The target was the flagellar secretion chaperone FliS: MTYAARRPTGSYSVKSYSDIGLETQVMSATPERLITLLYAGARAAIAQARLHLEAGRIVERGQAIGKAIRIVDEGLKLGLNQNAGGEVAANLARLYDYITRTLLTANLKADKEQLDIADRLLADLSEAWQASVDHPAPAVPA

The starting antibody Fv, with its heavy (H:) and light (L:) chains each numbered sequentially, was: VH: QVQLVQSGAEVKKPGSSVKVSCKASGGDFGLTATHWVRQAPGQGLEWIGRIHRVMITTNYNQKFKGRATITADKSTSTAYMELSSLRSEDTAVYYCARPTLEVPDGMQYWGQGTLVTVSS VL: QIQLTQSPSSLSASVGDRVTITCSASSSISEIYWYQQKPGKAPKAWIYYTSDLQSGVPSRFSGSGSGTDYTLTISSLQPEDFATYYCQQYYKGLVTFGGGTKVEIK

Co-folded model of the target and the binder:
């Protein structure tokens, strides 16, 4: 219940997913698999940004980081069910905001460490999300 | 800045269970994992498991799977580790530890440790 | 599951000596983390992301390595460096520690 049961709609488009190479999988995915694909897409965009940073390709770095930010803000954060998701959804929103600020800083300062921080956080979330999908727990506050 | 305060020492008989608590003050309790690590007398560090606080999922060292249960209580900022079917080789100092947001793979903050003694 | 092998398990060295501790992984990992522990105390985070020093760690400490082979080096050993040092890895929510290296002065 952390994410809405519906597929994402609204202002972002199939083109966003096409930009990250996920178009076909997104169109056929369950809502739960969609979140998994968004984590993977954001991490792929960060990996490209890291390669561009190391190669001194500033424009391409900015484009890759911008793609990662869009996936986090428009895919992951926007899809949160704030009303039914409770404290977990609120904490995810805070963590996504931290990730997008870290990515913005990484681009402004050409800072590889900031890219790595964002990537590690997304990896950790992706693994935990996959565990929660494979083994849904009862909704009991702990 | 972040402090982890653990419950006091315990003496247990073989076959019983122990539950150690770890209360966090400061930091982002709801955003970072809590790990449990033990150290038997004169021995090294042995990871038991962790609870991921955002997704509320757990991972365990296979050695402790089935005996260790890690939980958390958001309202009190406290994590717990319960170890069942205690044996004398479970005698150890038990630590909780937490990463920072900047170093999620690490263990930047450590509790003071809780000595658990298992003797007949 | 990834195993970490530290060597040596203990060493004895004089103040001013260069000390090197190794940590070898059973398969390739991306980063290593180091901890210092003094007798009767909890471990302290010492080095993260292979080479980054925690705040307050003296510059005589350095970390390096990649793949399966990692090192912690103390360029000029001091009396306060008497401790046991542990390496740690993280992979998909699972953690492993090395066996520890006890550094004794003298």
């Amino acid at each position: 219940m952390t994410y809405a049961a519906r597929r994402p709609t609204g202002s972002y488009s199939v083109k966003s997913y096409s930009d990250i190479g996920l178009e076909t999988q997104v169109m056929s995915a369950t809502p739960e698999r969609l979140i998994t694909l968004l984590y993977a897409g954001a991490r792929a965009a960060i990996a490209q940004a890291r390669l561009h940073l190391e190669a001194g390709r500033i424009v391409e770095r900015g484009q890759a980081i911008g793609k990662a930010i869009r996936i986090v803000d428009e895919g992951l954060k926007l899809g949160l069910n704030q009303n039914a998701g409770g404290e977990v959804a609120a904490n995810l929103a805070r963590l996504y905001d931290y990730i997008t600020r870290t990515l913005l800083t990484a681009n402004l300062k050409a800072d590889k460490e900031q890219l790595d921080i964002a990537d590690r956080l997304l990896a950790d979330l992706s693994e935990a999300w996959q565990a929660s999908v494979d083994h849904p727990a009862p909704a009991v506050p702990a | 800045q972040v402090q982890l305060v653990q419950s006091g020492a315990e003496v247990k008989k073989p076959g019983s269970s122990v539950k150690v608590s770890c209360k966090a003050s400061g930091g982002d309790f709801g955003l970072t994992a809590t790990h449990w690590v033990r150290q038997a007398p004169g021995q090294g560090l042995e990871w038991i498991g962790r609870i991921h606080r955002v997704m509320i999922t757990t991972n365990y060292n296979q050695k402790f799977k089935g005996r260790a249960t890690i939980t958390a209580d958001k309202s009190t900022s406290t994590a717990y580790m319960e170890l069942s079917s205690l044996r004398s080789e479970d005698t150890a100092v038990y630590y909780c530890a937490r990463p920072t947001l900047e170093v999620p793979d690490g263990m930047q903050y450590w509790g003071q440790g809780t000595l658990v003694t298992v003797s007949s | 599951q990834i195993q970490l092998t530290q060597s040596p398990s203990s060493l004895s060295a004089s103040v001013g000596d260069r000390v090197t501790i190794t940590c070898s992984a059973s398969s390739s990992i991306s980063e290593i983390y180091w901890y210092q522990q003094k007798p009767g105390k909890a471990p302290k985070a010492w080095i993260y992301y292979t080479s980054d020093l925690q705040s307050g760690v003296p510059s005589r400490f350095s970390g390096s390595g990649s793949g399966t082979d990692y090192t912690l080096t103390i360029s000029s050993l001091q009396p306060e460096d008497f401790a046991t040092y542990y390496c740690q890895q993280y992979y998909k929510g699972l953690v492993t520690f090395g066996g520890g290296t006890k550094v004794e002065i003298k």

All structures and outcomes here were computed rather than measured, with each effect reflecting how a predicted interface was rated.

The first step changed H:glutamate 102 to leucine, in CDR-H3, and predicted binding worsened. The edit traded a carboxylate for a branched hydrocarbon. Neither the starting design nor the variant could be placed reliably on FliS, so there were no dependable contacts to explain the decline. The starting design remained the incumbent, the best design so far and the one on which the next edit was made.

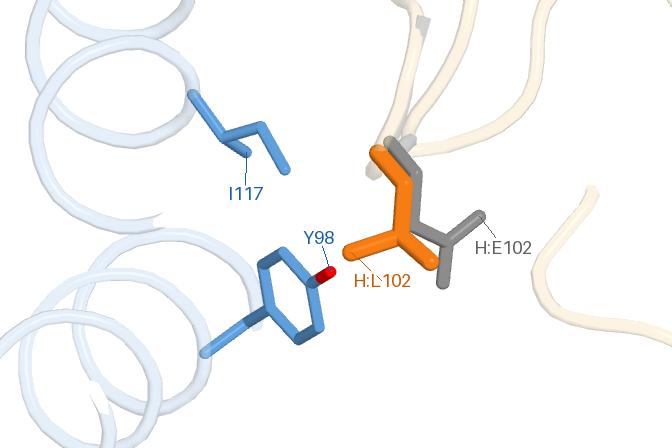
H:glutamate 102 to leucine, with the old side chain in gray, the new one in orange, and target Tyr98 and Ile117 in blue. Here and below, any dashes link polar atoms that lie close in one sampled model; the description keeps to bonds found in a majority of the models.

The variant with H:aspartate 28 to tyrosine, in CDR-H1, was predicted to bind worse than the incumbent. A small acid had given way to a large neutral ring, altering charge and bulk together. With the binding geometry uncertain on both sides of the edit, the two effects could not be separated. The aspartate stayed.

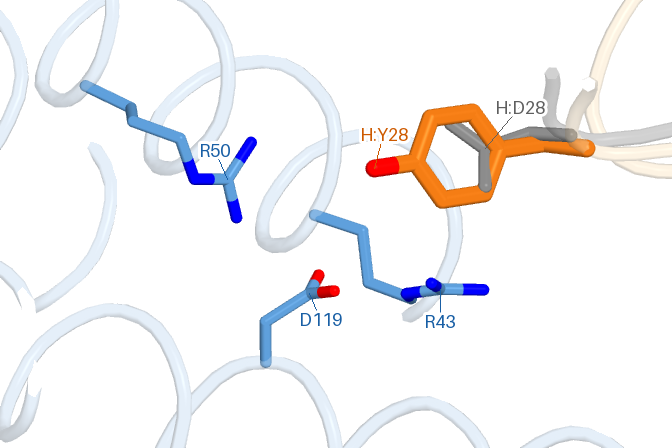
H:aspartate 28 to tyrosine, with the old binder laid onto the new pose and target Arg43, Arg50 and Asp119 drawn.

Changing L:tyrosine 49 to glutamate, in CDR-L2, lowered predicted binding. This removed a broad aromatic surface and added a negative charge to the loop. Again neither version settled into a trustworthy complex, which left the loss without a structural explanation, and the edit was dropped.

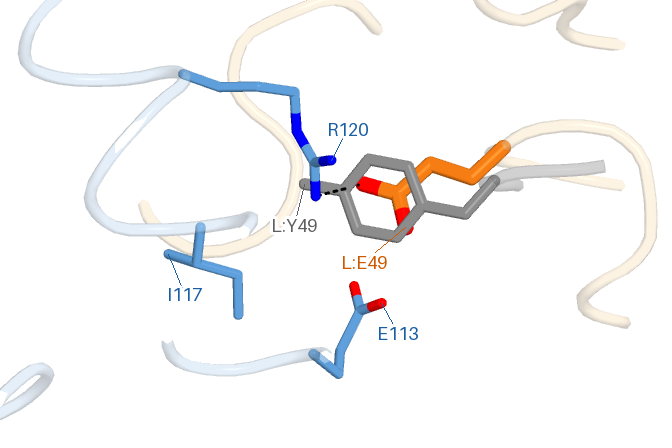
L:tyrosine 49 to glutamate, shown with target Glu113, Ile117 and Arg120.

Next came L:lysine 92 to arginine, in CDR-L3, and predicted binding held about level. Both side chains are long and positively charged, so the result was chemically unsurprising, although the orientation on FliS was still too uncertain to assign either a partner. The starting design remained the incumbent.

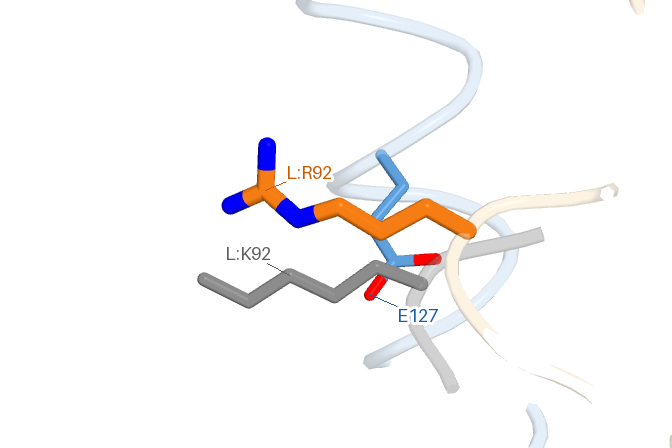
L:lysine 92 to arginine, shown with target Glu127.

The variant with H:histidine 52 to tyrosine, in CDR-H2, was predicted to bind far better. Where the histidine design had lacked a well-defined binding mode, this one had one, with H:Tyr52 lying against target Asp124, Leu125 and Ala128. Those residues span about a turn on one side of a helix. The larger, less polar ring probably covered the leucine and alanine better than an imidazole could, helping to seat the loop. This variant became the incumbent.

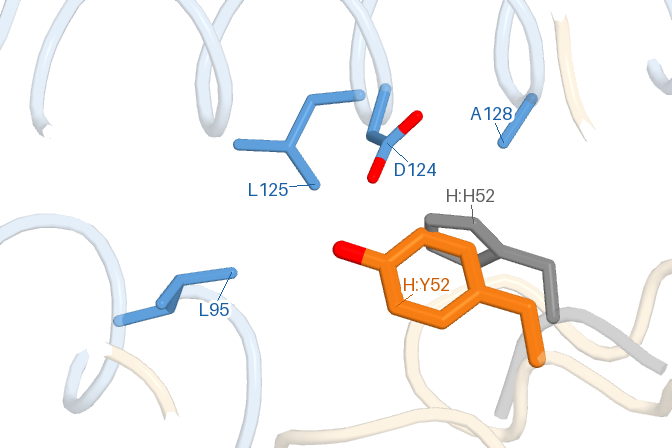
H:histidine 52 to tyrosine, shown with target Leu95, Asp124, Leu125 and Ala128.

On that background, the next step changed H:arginine 50 to glutamate, also in CDR-H2, and predicted binding worsened sharply. The arginine had only grazed target Asp124, yet with glutamate the complex was no longer reliably defined. Electrostatics offered a likely reason, since charges act beyond direct contact and the reversal would have put one carboxylate near another. H:Arg50 was kept.

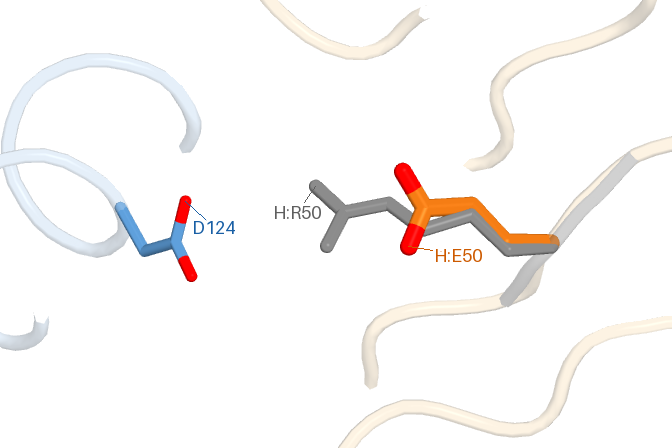
H:arginine 50 to glutamate, with the variant laid onto the earlier design's pose and target Asp124 drawn.

Changing L:tyrosine 49 to tryptophan greatly lowered predicted binding. The tyrosine had rested against target Arg120, and the indole kept that contact while also reaching target Glu113 and Ile117. Elsewhere, H:Arg50 gained a salt bridge to target Asp124, H:Pro104 came against target Arg120, and H:Asp105 no longer sat close to the like charge of target Asp124. All of that looked favorable, but H:Tyr52 lost its contact with the same aspartate. The bigger ring may have shifted how the Fv sat, though the contacts did not explain so large a decline. The incumbent kept its tyrosine.

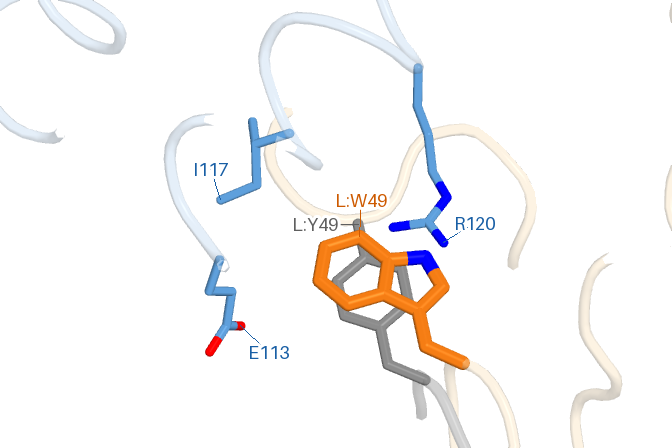
L:tyrosine 49 to tryptophan, shown with target Glu113, Ile117 and Arg120.

The variant with H:methionine 55 to tryptophan, in CDR-H2, was predicted to bind worse. Methionine had nestled among target Tyr39, Leu92, Leu125, Ala128 and Trp129, a largely hydrophobic pocket. Tryptophan retained most of those neighbors, added target Val88, and met Tyr39 of the target through a hydrogen bond instead of packing. A flexible thioether can follow the shape of such a pocket, whereas a rigid indole presumably fitted less comfortably despite its new interactions. The edit was not carried forward.

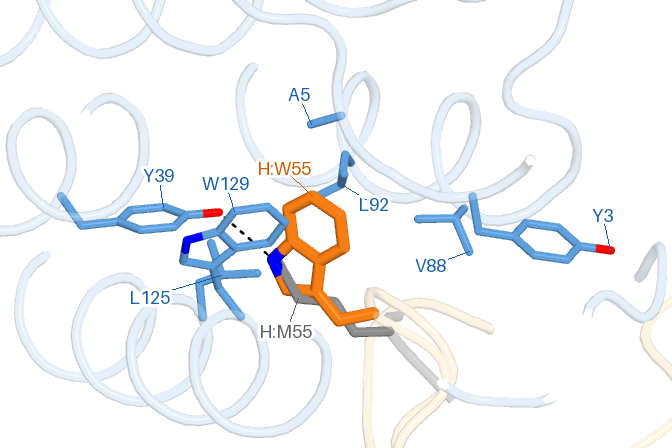
H:methionine 55 to tryptophan, shown with target residues including Tyr39, Val88, Leu92, Leu125 and Trp129.

Changing H:leucine 101 to isoleucine, in CDR-H3, cut predicted binding severely. Leucine had leaned on target Tyr98, while the isoleucine variant had no dependable placement. The two residues are isomers with similar hydrophobicity, which pointed to shape as the cause. Isoleucine branches next to the backbone, and that may have disturbed either the loop conformation or the fit against the target's ring. Leucine stayed.

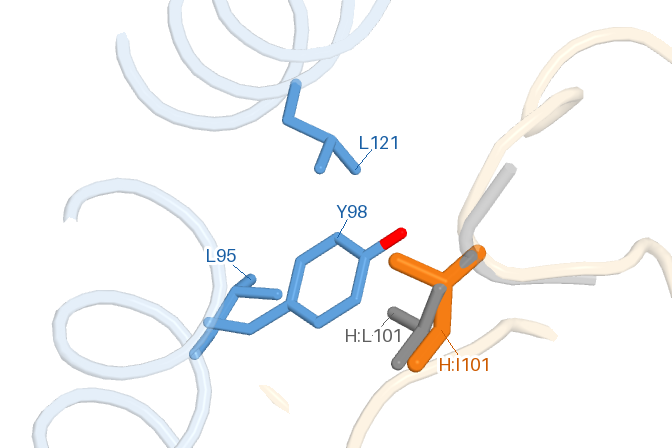
H:leucine 101 to isoleucine, shown with target Leu95, Tyr98 and Leu121.

The following step took H:valine 54 to isoleucine, in CDR-H2, and predicted binding fell steeply. Valine had sat against a cluster formed by target Leu92, Leu95 and Leu125. With just one more methylene, the Fv could no longer be positioned with confidence. Hydrophobic chemistry should suit those leucines, so the likelier problem was too little room for a longer side chain. The incumbent was unchanged.

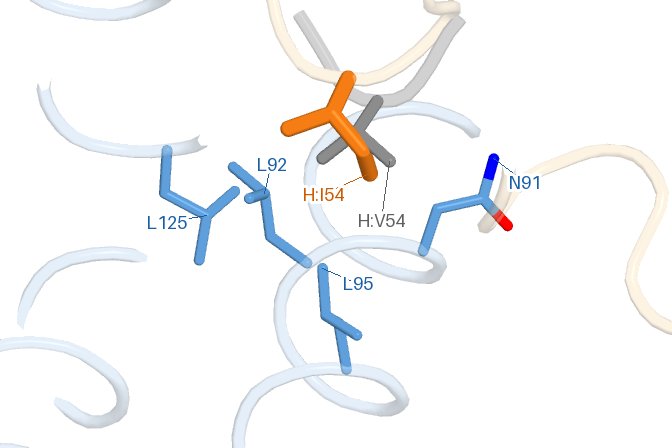
H:valine 54 to isoleucine, shown with target Asn91, Leu92, Leu95 and Leu125.

The variant with H:glutamate 102 to tryptophan was predicted to bind far worse. In the incumbent, the glutamate made a hydrogen bond to target Tyr98 and lay against target Ile117, but with tryptophan the binding mode became uncertain. Leucine had also fared worse here, on the starting background. Neither replacement can accept a hydrogen bond as a carboxylate does, suggesting that the polar interaction mattered more than added hydrophobic surface. The glutamate was retained.

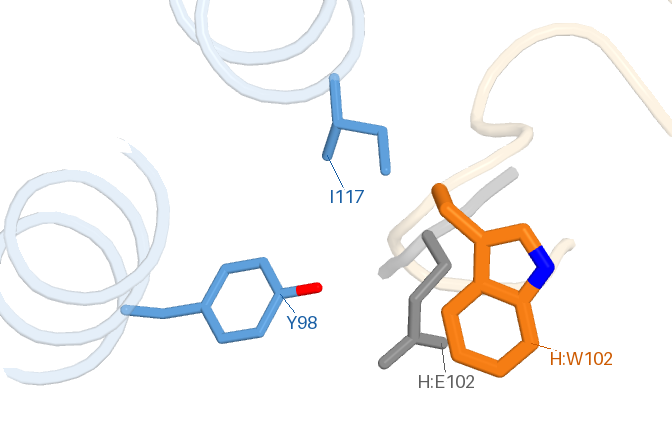
H:glutamate 102 to tryptophan, shown with target Tyr98 and Ile117.

Changing H:tyrosine 52 to asparagine lowered predicted binding. The ring had covered target Asp124, Leu125 and Ala128, whereas the short amide made no consistent contact with FliS. Histidine and asparagine can both form hydrogen bonds, yet both ranked below tyrosine, so reach and packing area seemed to be what this position needed. H:Tyr52 remained in place.

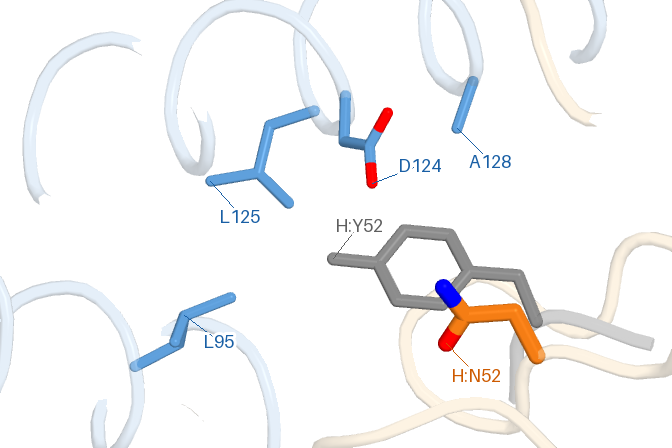
H:tyrosine 52 to asparagine, shown with target Leu95, Asp124, Leu125 and Ala128.

Then came L:aspartate 52 to lysine, in CDR-L2, and predicted binding improved greatly. The aspartate had held its negative charge close to target Glu113. Lysine lay along that glutamate and formed a salt bridge with it. Removing a repulsion and creating an attraction in one edit plausibly accounted for the size of the gain. The variant, carrying both H:Tyr52 and L:Lys52, became the incumbent.

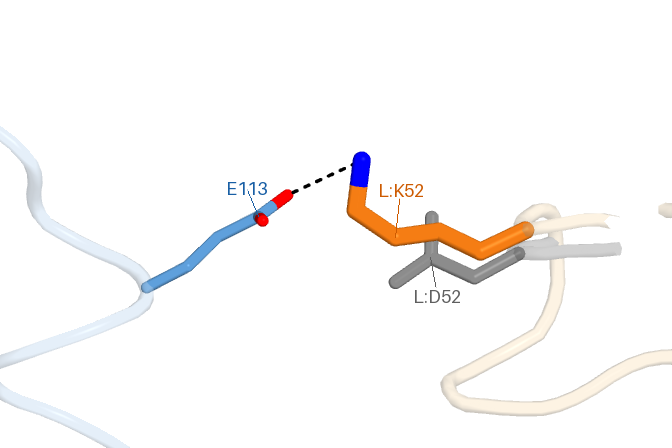
L:aspartate 52 to lysine, shown with target Glu113.

The variant with H:aspartate 28 to histidine was predicted to bind far worse than this new incumbent. The aspartate had formed a salt bridge with target Arg94, and histidine, which is mostly uncharged at neutral pH, found no lasting partner on FliS. Together with the earlier decline for tyrosine, this suggested that the negative charge was the useful feature and that a ring could not substitute for it. The edit was set aside.

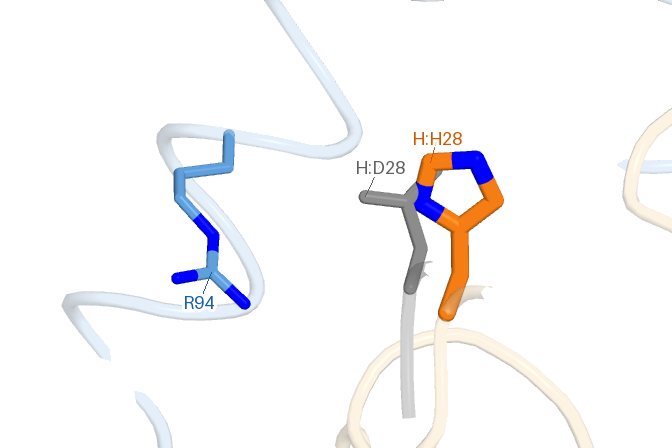
H:aspartate 28 to histidine, shown with target Arg94.

Changing H:valine 54 to proline raised predicted binding. In this incumbent, valine had touched target Leu92 and Leu95. Proline kept only the latter, and H:Thr57 also lost its contact with target Ala128, so the contacts alone did not explain the improvement. Proline is compact and restricts the backbone, and it may have held CDR-H2 in a suitable shape without the crowding suspected for isoleucine. The edit was carried into a new incumbent.

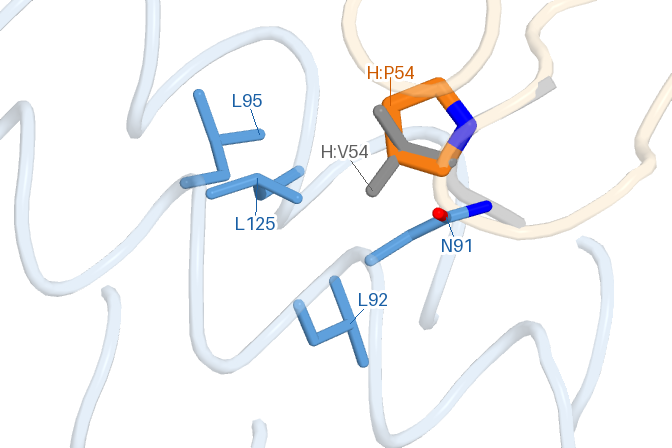
H:valine 54 to proline, shown with target Asn91, Leu92, Leu95 and Leu125.

When the edit was L:lysine 92 to asparagine, predicted binding stayed about the same. Both side chains rested against target Glu127, and the lysine had made no salt bridge to it. Since arginine had also made little difference on the starting background, neither positive charge nor length seemed important among these polar residues. The incumbent kept its lysine.

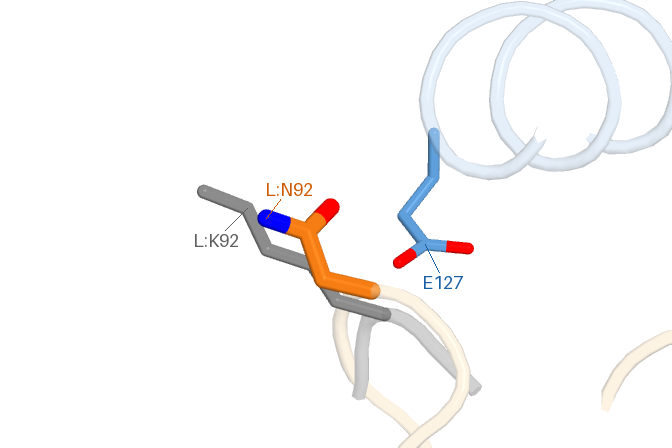
L:lysine 92 to asparagine, shown with target Glu127.

The best design overall combined H:histidine 52 to tyrosine, H:valine 54 to proline and L:aspartate 52 to lysine. It had a confidently modelled interface and was predicted to bind far better than the starting design.

Its sequence was: VH: QVQLVQSGAEVKKPGSSVKVSCKASGGDFGLTATHWVRQAPGQGLEWIGRIYRPMITTNYNQKFKGRATITADKSTSTAYMELSSLRSEDTAVYYCARPTLEVPDGMQYWGQGTLVTVSS VL: QIQLTQSPSSLSASVGDRVTITCSASSSISEIYWYQQKPGKAPKAWIYYTSKLQSGVPSRFSGSGSGTDYTLTISSLQPEDFATYYCQQYYKGLVTFGGGTKVEIK

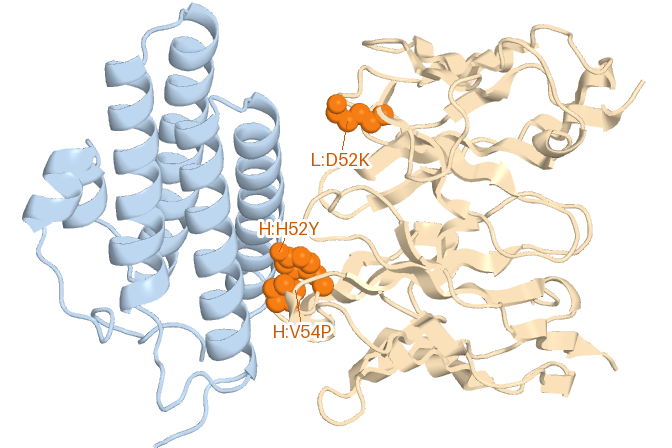
The whole final complex, with the target in pale blue, the binder in pale orange, and the side chains that differ from the start as orange spheres.

Taken together, the predictions favored a binder that fitted CDR-H2 closely against the hydrophobic faces of the FliS helices. That meant a tyrosine ring at H:52 over target Asp124, Leu125 and Ala128, a compact proline at H:54 against target Leu95, and a flexible methionine at H:55 in the pocket that included target Tyr39 and Trp129. In CDR-H3, target Tyr98 was best served by leucine at H:101 and a hydrogen-bonding glutamate at H:102.

Around that core, the predictions favored complementary charges: an acid at H:28 for target Arg94, a lysine at L:52 for target Glu113, and an arginine at H:50 near target Asp124. Tyrosine was the preferred residue at L:49, against target Arg120, while L:92 tolerated the polar alternatives tried. The final model also had salt bridges from H:Arg53 to target Glu87 and from H:Asp105 and L:Glu31 to target Arg120, although no edit tested their worth.

The predictions disfavored acids at H:50 and L:52, where they faced target acids, as well as glutamate at L:49, loss of the carboxylates at H:28 and H:102, and smaller polar residues at H:52. They also went against isoleucine at H:54 or H:101, conservative as it looked, and against tryptophan at H:55, H:102 or L:49, even where it reached new target residues.